Reading a Thioesterase Surface Through Minibinder Mutations

A tryptophan sits in a loop of our target, a thioesterase family protein, with a proline on one side and an aspartate on the other. It belongs to a site built mostly from loops and strands, and facing it is a helical minibinder of 87 residues. Every structure and outcome here is a model's prediction, and none comes from an experiment.

Target sequence: MAFYSQVADDRFESTENTRGPWDAGSQHAGPPAALLGRAVEHLAEKLGRGDMRIARLTFDIARPVPIAPLTVTSAVRREGRSVVVIEAAIEPHMRCSALLIRTLDDAAPAIAEPPPSFEEAVAKPFFAIRDSVGYHTSMEVRFLHGGFTERGPATCWMRPRIPLVEGEQFSPLGRVLVAADSGNGVSNVLDIREHVFVNPDLTVHLFRYPIGDWVCLQANTSIASDGIGLADTALYDGRGRIGRGVQSLFVNPRQPQ

Starting binder sequence: MDEEELRKELRKLMRKYLKEFEKEVEVDELGELMFPQMMFFATEEIFEAFIENGGKLDKEALEKILKKHYKRALKEFERYLERVKKR

Modelled complex:
Amino acid sequence: MAFYSQVADDRFESTENTRGPWDAGSQHAGPPAALLGRAVEHLAEKLGRGDMRIARLTFDIARPVPIAPLTVTSAVRREGRSVVVIEAAIEPHMRCSALLIRTLDDAAPAIAEPPPSFEEAVAKPFFAIRDSVGYHTSMEVRFLHGGFTERGPATCWMRPRIPLVEGEQFSPLGRVLVAADSGNGVSNVLDIREHVFVNPDLTVHLFRYPIGDWVCLQANTSIASDGIGLADTALYDGRGRIGRGVQSLFVNPRQPQ
Amino acid sequence: MDEEELRKELRKLMRKYLKEFEKEVEVDELGELMFPQMMFFATEEIFEAFIENGGKLDKEALEKILKKHYKRALKEFERYLERVKKR
């Protein structure tokens, strides 16, 4: 059981485990974000640059990704000694630009915030609990603050229950990317009966990869009256801060019949 | 239809309705992103009806629910476009 099975170098079959919360035909953006990150990692290795760190991934989410066969492409946009930019895409649905930076041994002391509590975090019900298979059944989620049915800021620990690709282990980067898009969903401040709110992008910055299985999202959403919002997520592992996820939100009121 | 058949048919119909949506309105890129969430309550109503019918729902009932919510989504999107034009 996995989010995807690989059928060619650039071709993947999608499973029902990718299904998002909104409709039966579309993926949650987490799995495809992780799949694009995987393509970036693989291309970096082919270039002999596998020792570089992916420090930023910017995703353009142009269209819902269907639960369907996917073709994943990647290419070098810019290559230097200390910095590489790789683009990856599931056209025409989703595109990624990734910044890779070289690492150095013992260049500076580690300085980072401590993590939120893991031991006090608890599982809570999802708001569409009739779904027996999908992204939210394929992710383990435990809340320290907030919940799927609670509006406002949230702090939750997430890990995948299944591999990204059949027969593989999730990379540390993949464990971040499969979870980071959830910042919008867990910190929602609007009533889904009264508003539509979607994120057309996701940007993830990391200054280190997570250690262990769990990634913590500490998410907060702000909305302006002109229908633009921002979901801002601090990312942690069990040892402390690892980075940040940010999503622009587009907000529109629902219309009564 | 049982649950697996229902989910498969629902997926097919949602793809068809997205294509129809694109043809019937001047769809911008945000409209395509909004459409799944506009149809969220169709999914909820479908599974409520499935449960009430003892774990079955025929294709006609499924299509009736989807068409109702699709018409609502069209009105919602048309009002969105009117607000964009006022700018």
């Amino acid at each position: 059981m996995a989010f995807y099975s690989q059928v060619a170098d650039d071709r993947f079959e999608s499973t029902e485990n990718t299904r998002g919360p909104w409709d039966a035909g579309s993926q949650h953006a987490g799995p495809p974000a992780a799949l694009l990150g995987r393509a970036v990692e693989h291309l970096a290795e082919k270039l002999g640059r596998g020792d570089m760190r992916i420090a930023r991934l910017t995703f353009d989410i142009a269209r819902p990704v269907p639960i369907a066969p996917l073709t994943v492409t990647s290419a070098v946009r810019r290559e230097g000694r200390s910095v590489v930019v790789i683009e990856a895409a599931i056209e025409p649905h989703m595109r990624c630009s990734a910044l890779l930076i070289r690492t150095l041994d013992d260049a500076a002391p580690a300085i980072a915030e401590p993590p939120p509590s893991f031991e006090e975090a608890v599982a809570k019900p999802f708001f569409a609990i009739r779904d027996s298979v999908g992204y939210h059944t394929s992710m383990e989620v435990r809340f320290l603050h907030g919940g799927f049915t609670e509006r406002g800021p949230a702090t939750c620990w997430m890990r995948p229950r299944i591999p990204l690709v059949e027969g593989e282990q999730f990379s540390p980067l993949g464990r971040v990317l499969v979870a980071a898009d959830s910042g919008n969903g867990v910190s929602n401040v609007l009533d889904i009966r009264e508003h539509v709110f979607v994120n057309p992008d996701l940007t993830v910055h990391l200054f280190r990869y997570p250690i262990g299985d769990w990634v913590c999202l500490q998410a907060n959403t702000s909305i302006a009256s002109d229908g633009i919002g921002l979901a801002d997520t601090a990312l942690y592992d069990g040892r402390g801060r690892i980075g940040r996820g940010v999503q622009s939100l587009f907000v529109n009121p629902r219309q009564p019949q | 239809m049982d649950e697996e058949e229902l989910r498969k048919e629902l997926r097919k119909l949602m793809r068809k309705y997205l294509k129809e949506f694109e043809k019937e309105v001047e769809v911008d890129e945000l409209g395509e992103l909004m459409f799944p969430q506009m149809m969220f309550f169709a999914t909820e109503e479908i599974f409520e009806a499935f449960i009430e019918n003892g774990g079955k729902l025929d294709k006609e009932a499924l299509e009736k629910i989807l068409k109702k919510h699709y018409k609502r989504a069209l009105k919602e999107f048309e009002r969105y476009l009117e607000r964009v034009k006022k700018r």

Each mutant is built on the best design so far, the baseline, and compared with it. Mutations always refer to the binder.

We begin with F47Y+R79A. F47, in helix 2, only grazes target R130, while R79, in helix 3, touches and hydrogen-bonds to target Q255. Would dropping this mutant mean missing a better binder?

Result: Yes, it is predicted to bind better, and it becomes the baseline. Y47 rests against target R130 and D131 and hydrogen-bonds to D131, while A79 still touches target Q255 without the bond. The added hydroxyl plausibly helps, though the two mutations are not tested separately.

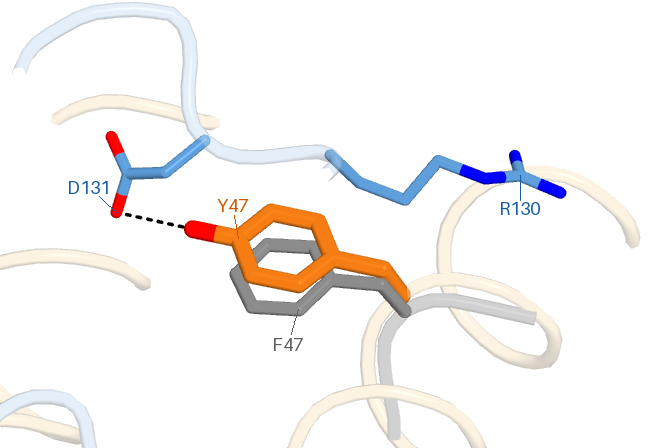
F47Y beside target R130 and D131, with the old side chain gray, the new one orange and target residues blue. In every panel, a dashed line is a polar contact in that particular model; the discussion ignores those that don't recur across predictions.

Take L33F+F40N, both in helix 2. L33 lies against target R63, V198 and P200, and F40 against target W22 and I192. Should this mutant bind more tightly than the baseline?

Result: No, far less tightly by prediction, so the baseline stands. F33 gains target I61, A62 and P64 but leaves P200, and N40 only brushes target I192 and R254. A small polar amide probably cannot replace a ring against the tryptophan, although extra bulk at 33 may also cost something.

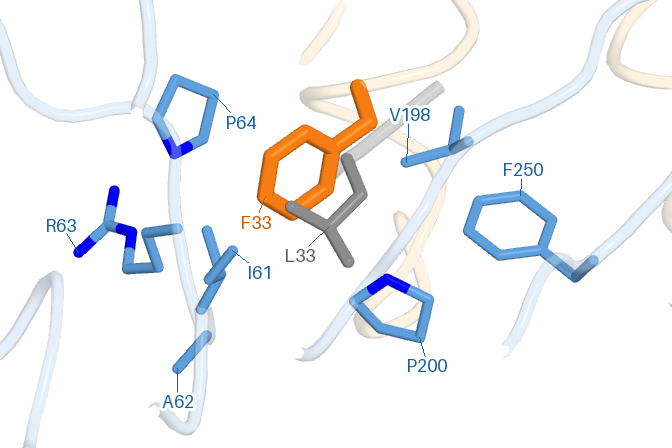
L33F among target I61, A62, R63, P64, V198, P200 and F250.

In M14Q+M34T, M14 of helix 1 starts against target D23, and M34 of helix 2 against target V196, V198 and F250. Someone claims the mutant is a better binder. Do you agree?

Result: Disagree; its modelled binding is worse, and we keep the baseline. Q14 adds target A24 and T34 keeps the same partners, while binder Y80 loses target F250. Short, polar threonine may fill this hydrophobic patch less well than flexible methionine, and it suits a helix less.

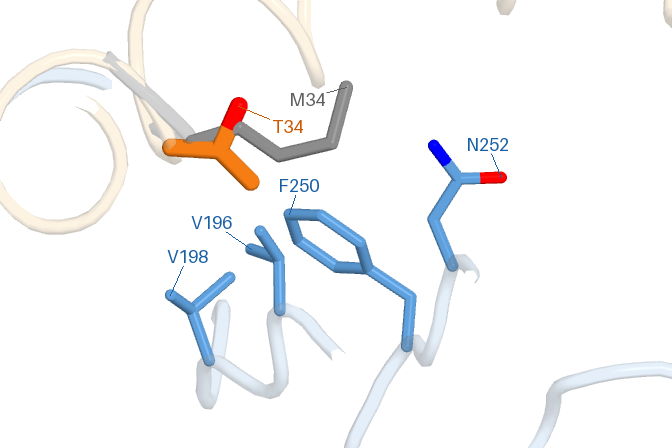
M34T with target V196, V198, F250 and N252.

Consider L18F+E22K in helix 1, where neither original residue makes a lasting contact with the target. How would you rate this change?

Result: Most likely beneficial, the prediction says, and both mutations carry forward. F18 still finds no consistent partner, and K22 brings a positive charge near the likewise positive target R63. The contacts do not explain the gain.

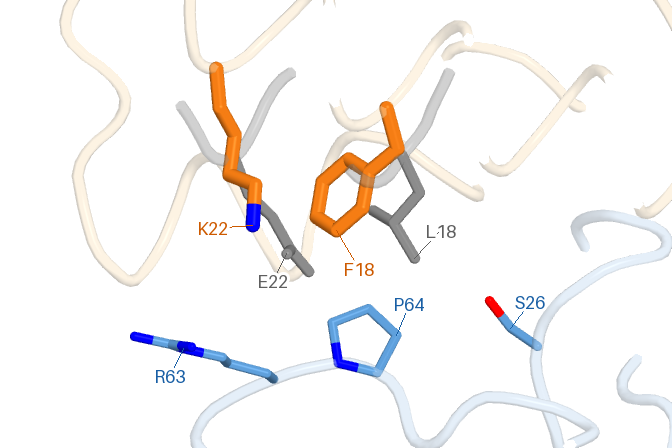
L18F+E22K with target S26, R63 and P64.

Now try P36F+R72E. P36, in helix 2, sits against target D23 and P64, and R72, in helix 3, against target Q257. Do you expect affinity to rise or fall?

Result: It is expected to fall sharply, and the baseline holds. F36 touches the same loop residues, while E72 has no stable target contact. A space that suits compact proline may take a phenyl ring poorly, but the charge reversal at 72 could share the blame.

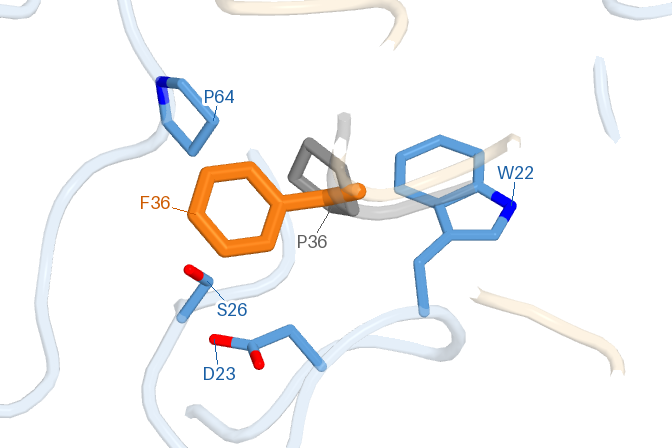
P36F with target W22, D23, S26 and P64.

E3R+M14L alters helix 1. E3 hydrogen-bonds to the side chain and backbone of target S132, close to the similarly negative D131, and M14 touches target D23. If we leave this mutant off the panel, do we lose a better binder?

Result: No, predicted binding declines, so we drop it. R3 only skims target R130, D131 and S132, while L14 touches target D23 and A24. Losing the serine hydrogen bonds may outweigh any relief from charge repulsion.

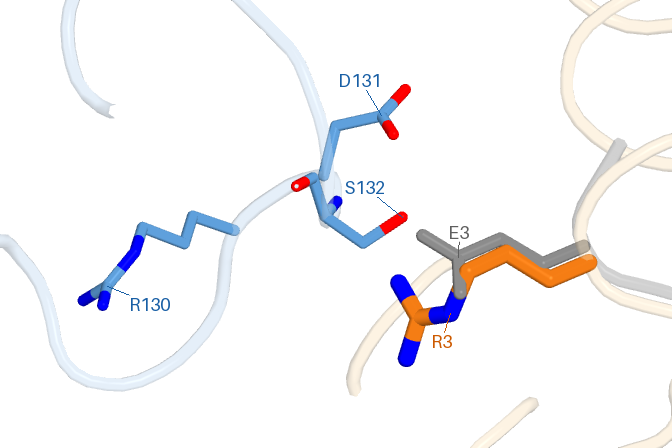
E3R beside target R130, D131 and S132.

Next comes F41L+K75V. F41, in helix 2, leans on target I192, R193 and R254, whereas K75, in helix 3, hardly reaches target Q255. Does the mutant bind more tightly in the model?

Result: No, it is modelled to bind about as tightly, and the baseline stays. L41 trades its partners for target Q257, and V75 remains marginal. Binder Q37 gains target I192 and V198, and binder T43 hydrogen-bonds to the backbone of target W22, which may compensate.

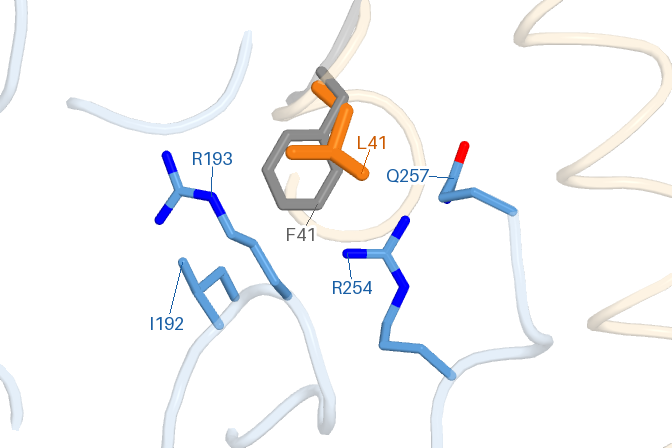
F41L with target I192, R193, R254 and Q257.

Look at M14S+E32Q. M14 touches target D23, and E32, in helix 2, lies against target R63 and forms a salt bridge with it. Suppose I call this mutant a better binder. Agree or disagree?

Result: Agree; it is predicted to bind better and becomes the baseline. Q32 stays against target R63 without the salt bridge, and S14 only grazes target D23, A24 and G25. Binder F18 now reaches target P64, and binder F40 reaches target A128. A smaller residue at 14 may let the binder settle differently, but either mutation could be responsible.

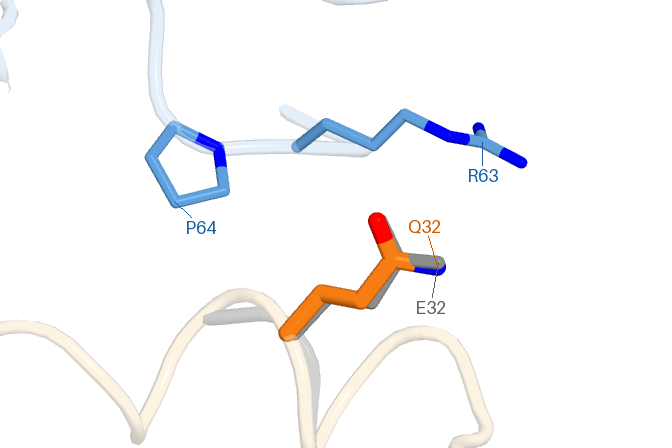
E32Q beside target R63 and P64.

E29D+F41P changes helix 2, where E29 scarcely meets target A62 and R63, and F41 still lies on target I192, R193 and R254. Would you rate it beneficial, harmful or neutral?

Result: Most likely neutral for computed binding, so neither mutation is kept. D29 touches target A62 and forms a salt bridge with R63, while P41 only brushes target R254. New salt bridges, including one from binder E44 to target R193, may offset the lost packing. Again the ring at 41 appears replaceable.

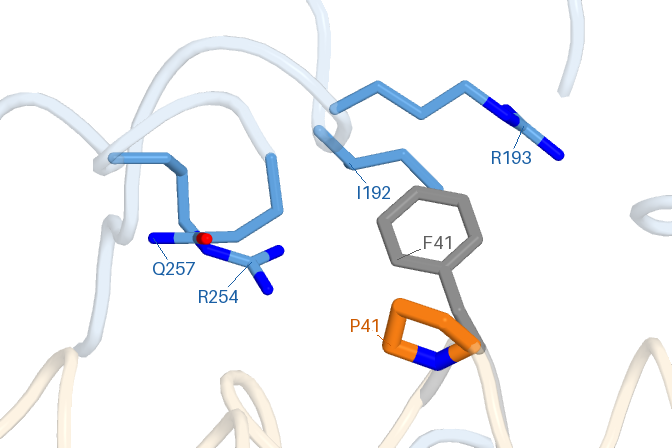
F41P with target I192, R193, R254 and Q257.

Staying in helix 2, take Q37M+E44W. Q37 lies against target W22 and V196, hydrogen-bonds to the backbone of target F197, and bonds through its own backbone to target R254. E44 touches target A128. Should the pair enhance or reduce affinity?

Result: It is expected to reduce affinity, leaving the baseline in place. M37 contacts target W22, I192, V196 and F197 and keeps the R254 bond, while W44 moves onto target F127. Methionine cannot reproduce the amide's bond to the F197 backbone, a plausible cost, though the bulky tryptophan may matter too.

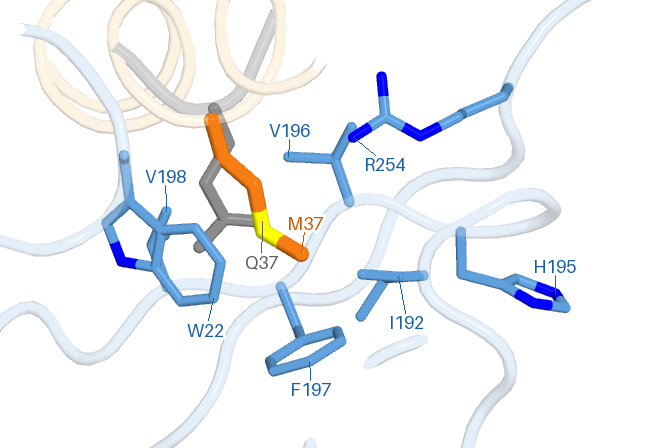
Q37M among target W22, I192, V196, F197 and R254.

In L30F+A79K, L30 of helix 2 starts against target F250, and A79 against target Q255. Would passing over this mutant cost us a better binder?

Result: No, its predicted binding is weaker, and we set it aside. F30 adds target P200 and K79 still meets target Q255, but binder M34 loses target V198 and N252. The larger ring may displace that methionine, or a long positive side chain may be unhelpful at 79.

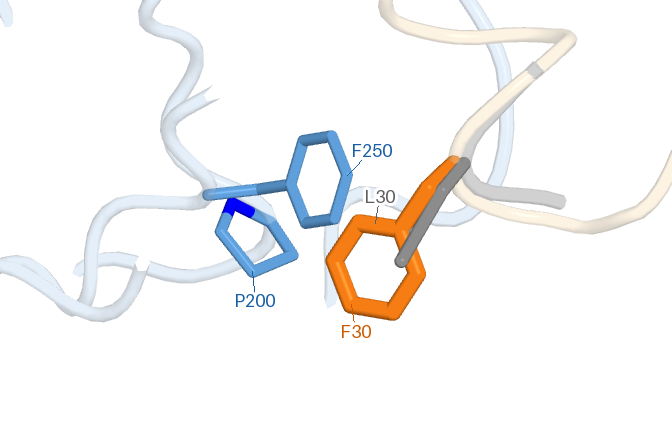
L30F beside target P200 and F250.

R7E+E44K reverses two charges. R7, in helix 1, touches target E16, V133 and the similarly positive R19, and forms a salt bridge with target D131. E44 rests on target A128. Will the mutant hold on more tightly than the baseline?

Result: No, less tightly in the model, so nothing carries forward. E7 forms a salt bridge with target R19 but gives up its other partners, and K44 has no lasting contact. Binder E3 also loses a bond to target S132, and binder Y47 its packing against target D131, suggesting a looser grip on that loop.

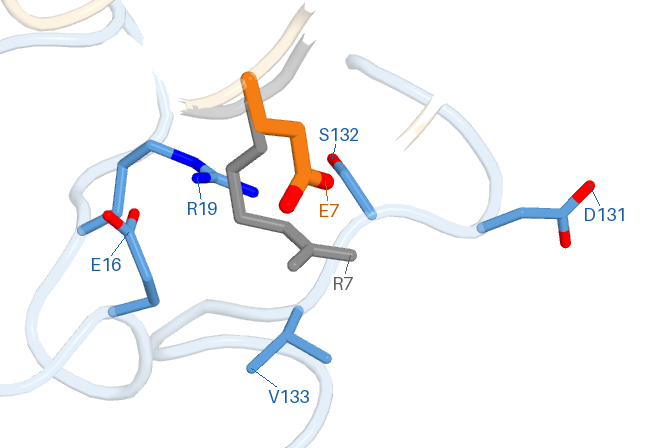
R7E among target E16, R19, D131, S132 and V133.

Turn to E3R+Y80R. E3 hydrogen-bonds to target S132, and Y80, in helix 3, covers target F250 and N252. The claim is that this mutant beats the baseline. Do you accept it?

Result: Reject it; computed binding is worse, and the baseline remains. R3 merely skirts target R130 and D131, while R80 keeps target F250 but loses N252. Both mutants containing E3R fare worse, which casts suspicion on it without isolating it.

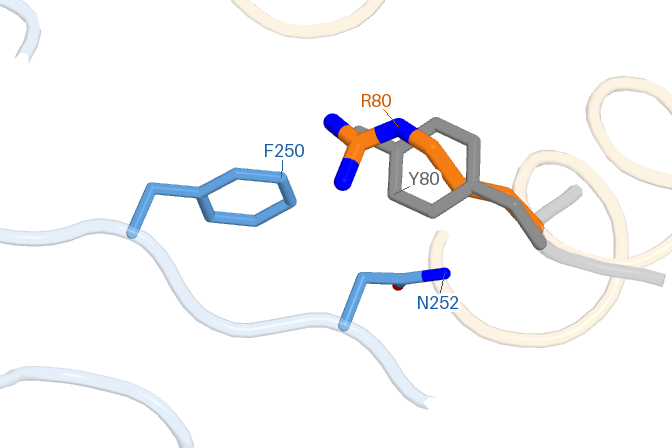
Y80R beside target F250 and N252.

Consider F18M+Q32D. F18 lies against target P64, and Q32 against target R63. What rating would you give this pair?

Result: Most likely harmful to predicted binding, so the baseline is unchanged. M18 loses steady contact with the target, D32 forms a salt bridge with target R63, and binder M34 and F40 lose some packing. The missing ring may be the cost, although both comparisons at 32 also favor the design with neutral glutamine.

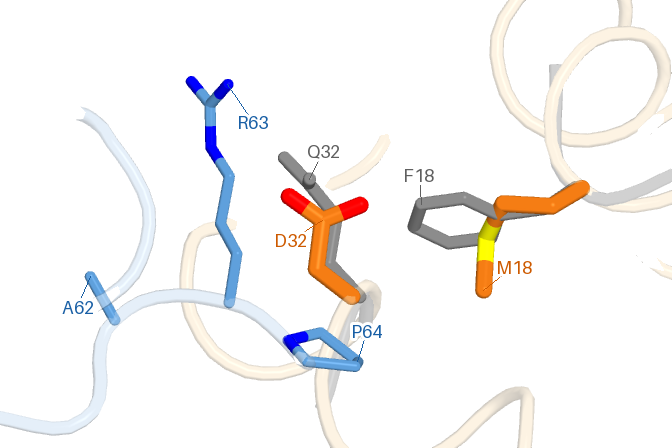
F18M+Q32D with target A62, R63 and P64.

The best design overall carries M14S+L18F+E22K+E32Q+F47Y+R79A. It is predicted to bind far better than the starting design, and its interface is modelled with confidence.

Final binder sequence: MDEEELRKELRKLSRKYFKEFKKEVEVDELGQLMFPQMMFFATEEIYEAFIENGGKLDKEALEKILKKHYKRALKEFEAYLERVKKR

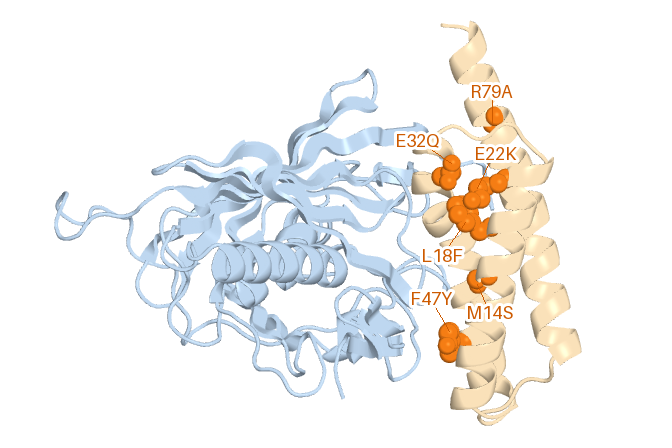
The whole final complex, with the target pale blue, the binder pale orange and side chains that differ from the start as orange spheres.

So what does this target want? Because mutations come in pairs, preferences at single positions remain inferences. Helix 2 carries much of the interface, and there the predictions favor leucines at 30 and 33 and methionine at 34 over the hydrophobic patch of target V196, V198, P200 and F250. They favor compact proline at 36, an amide at 37 to bond with the target F197 backbone, and an aromatic ring at 40 against target W22. Position 41 appears more tolerant.

Around that core, the predictions favor holding target D131 and S132 with a hydrogen-bond acceptor at 3, arginine at 7 and tyrosine at 47. They also favor aromatics at 18 and 80, small residues at 14 and 79, and a neutral amide at 32. They argue against larger rings at 30, 33 and 36, short polar residues at 34 and 40, charge reversals at 3 and 7, and assuming that an added salt bridge will improve a design.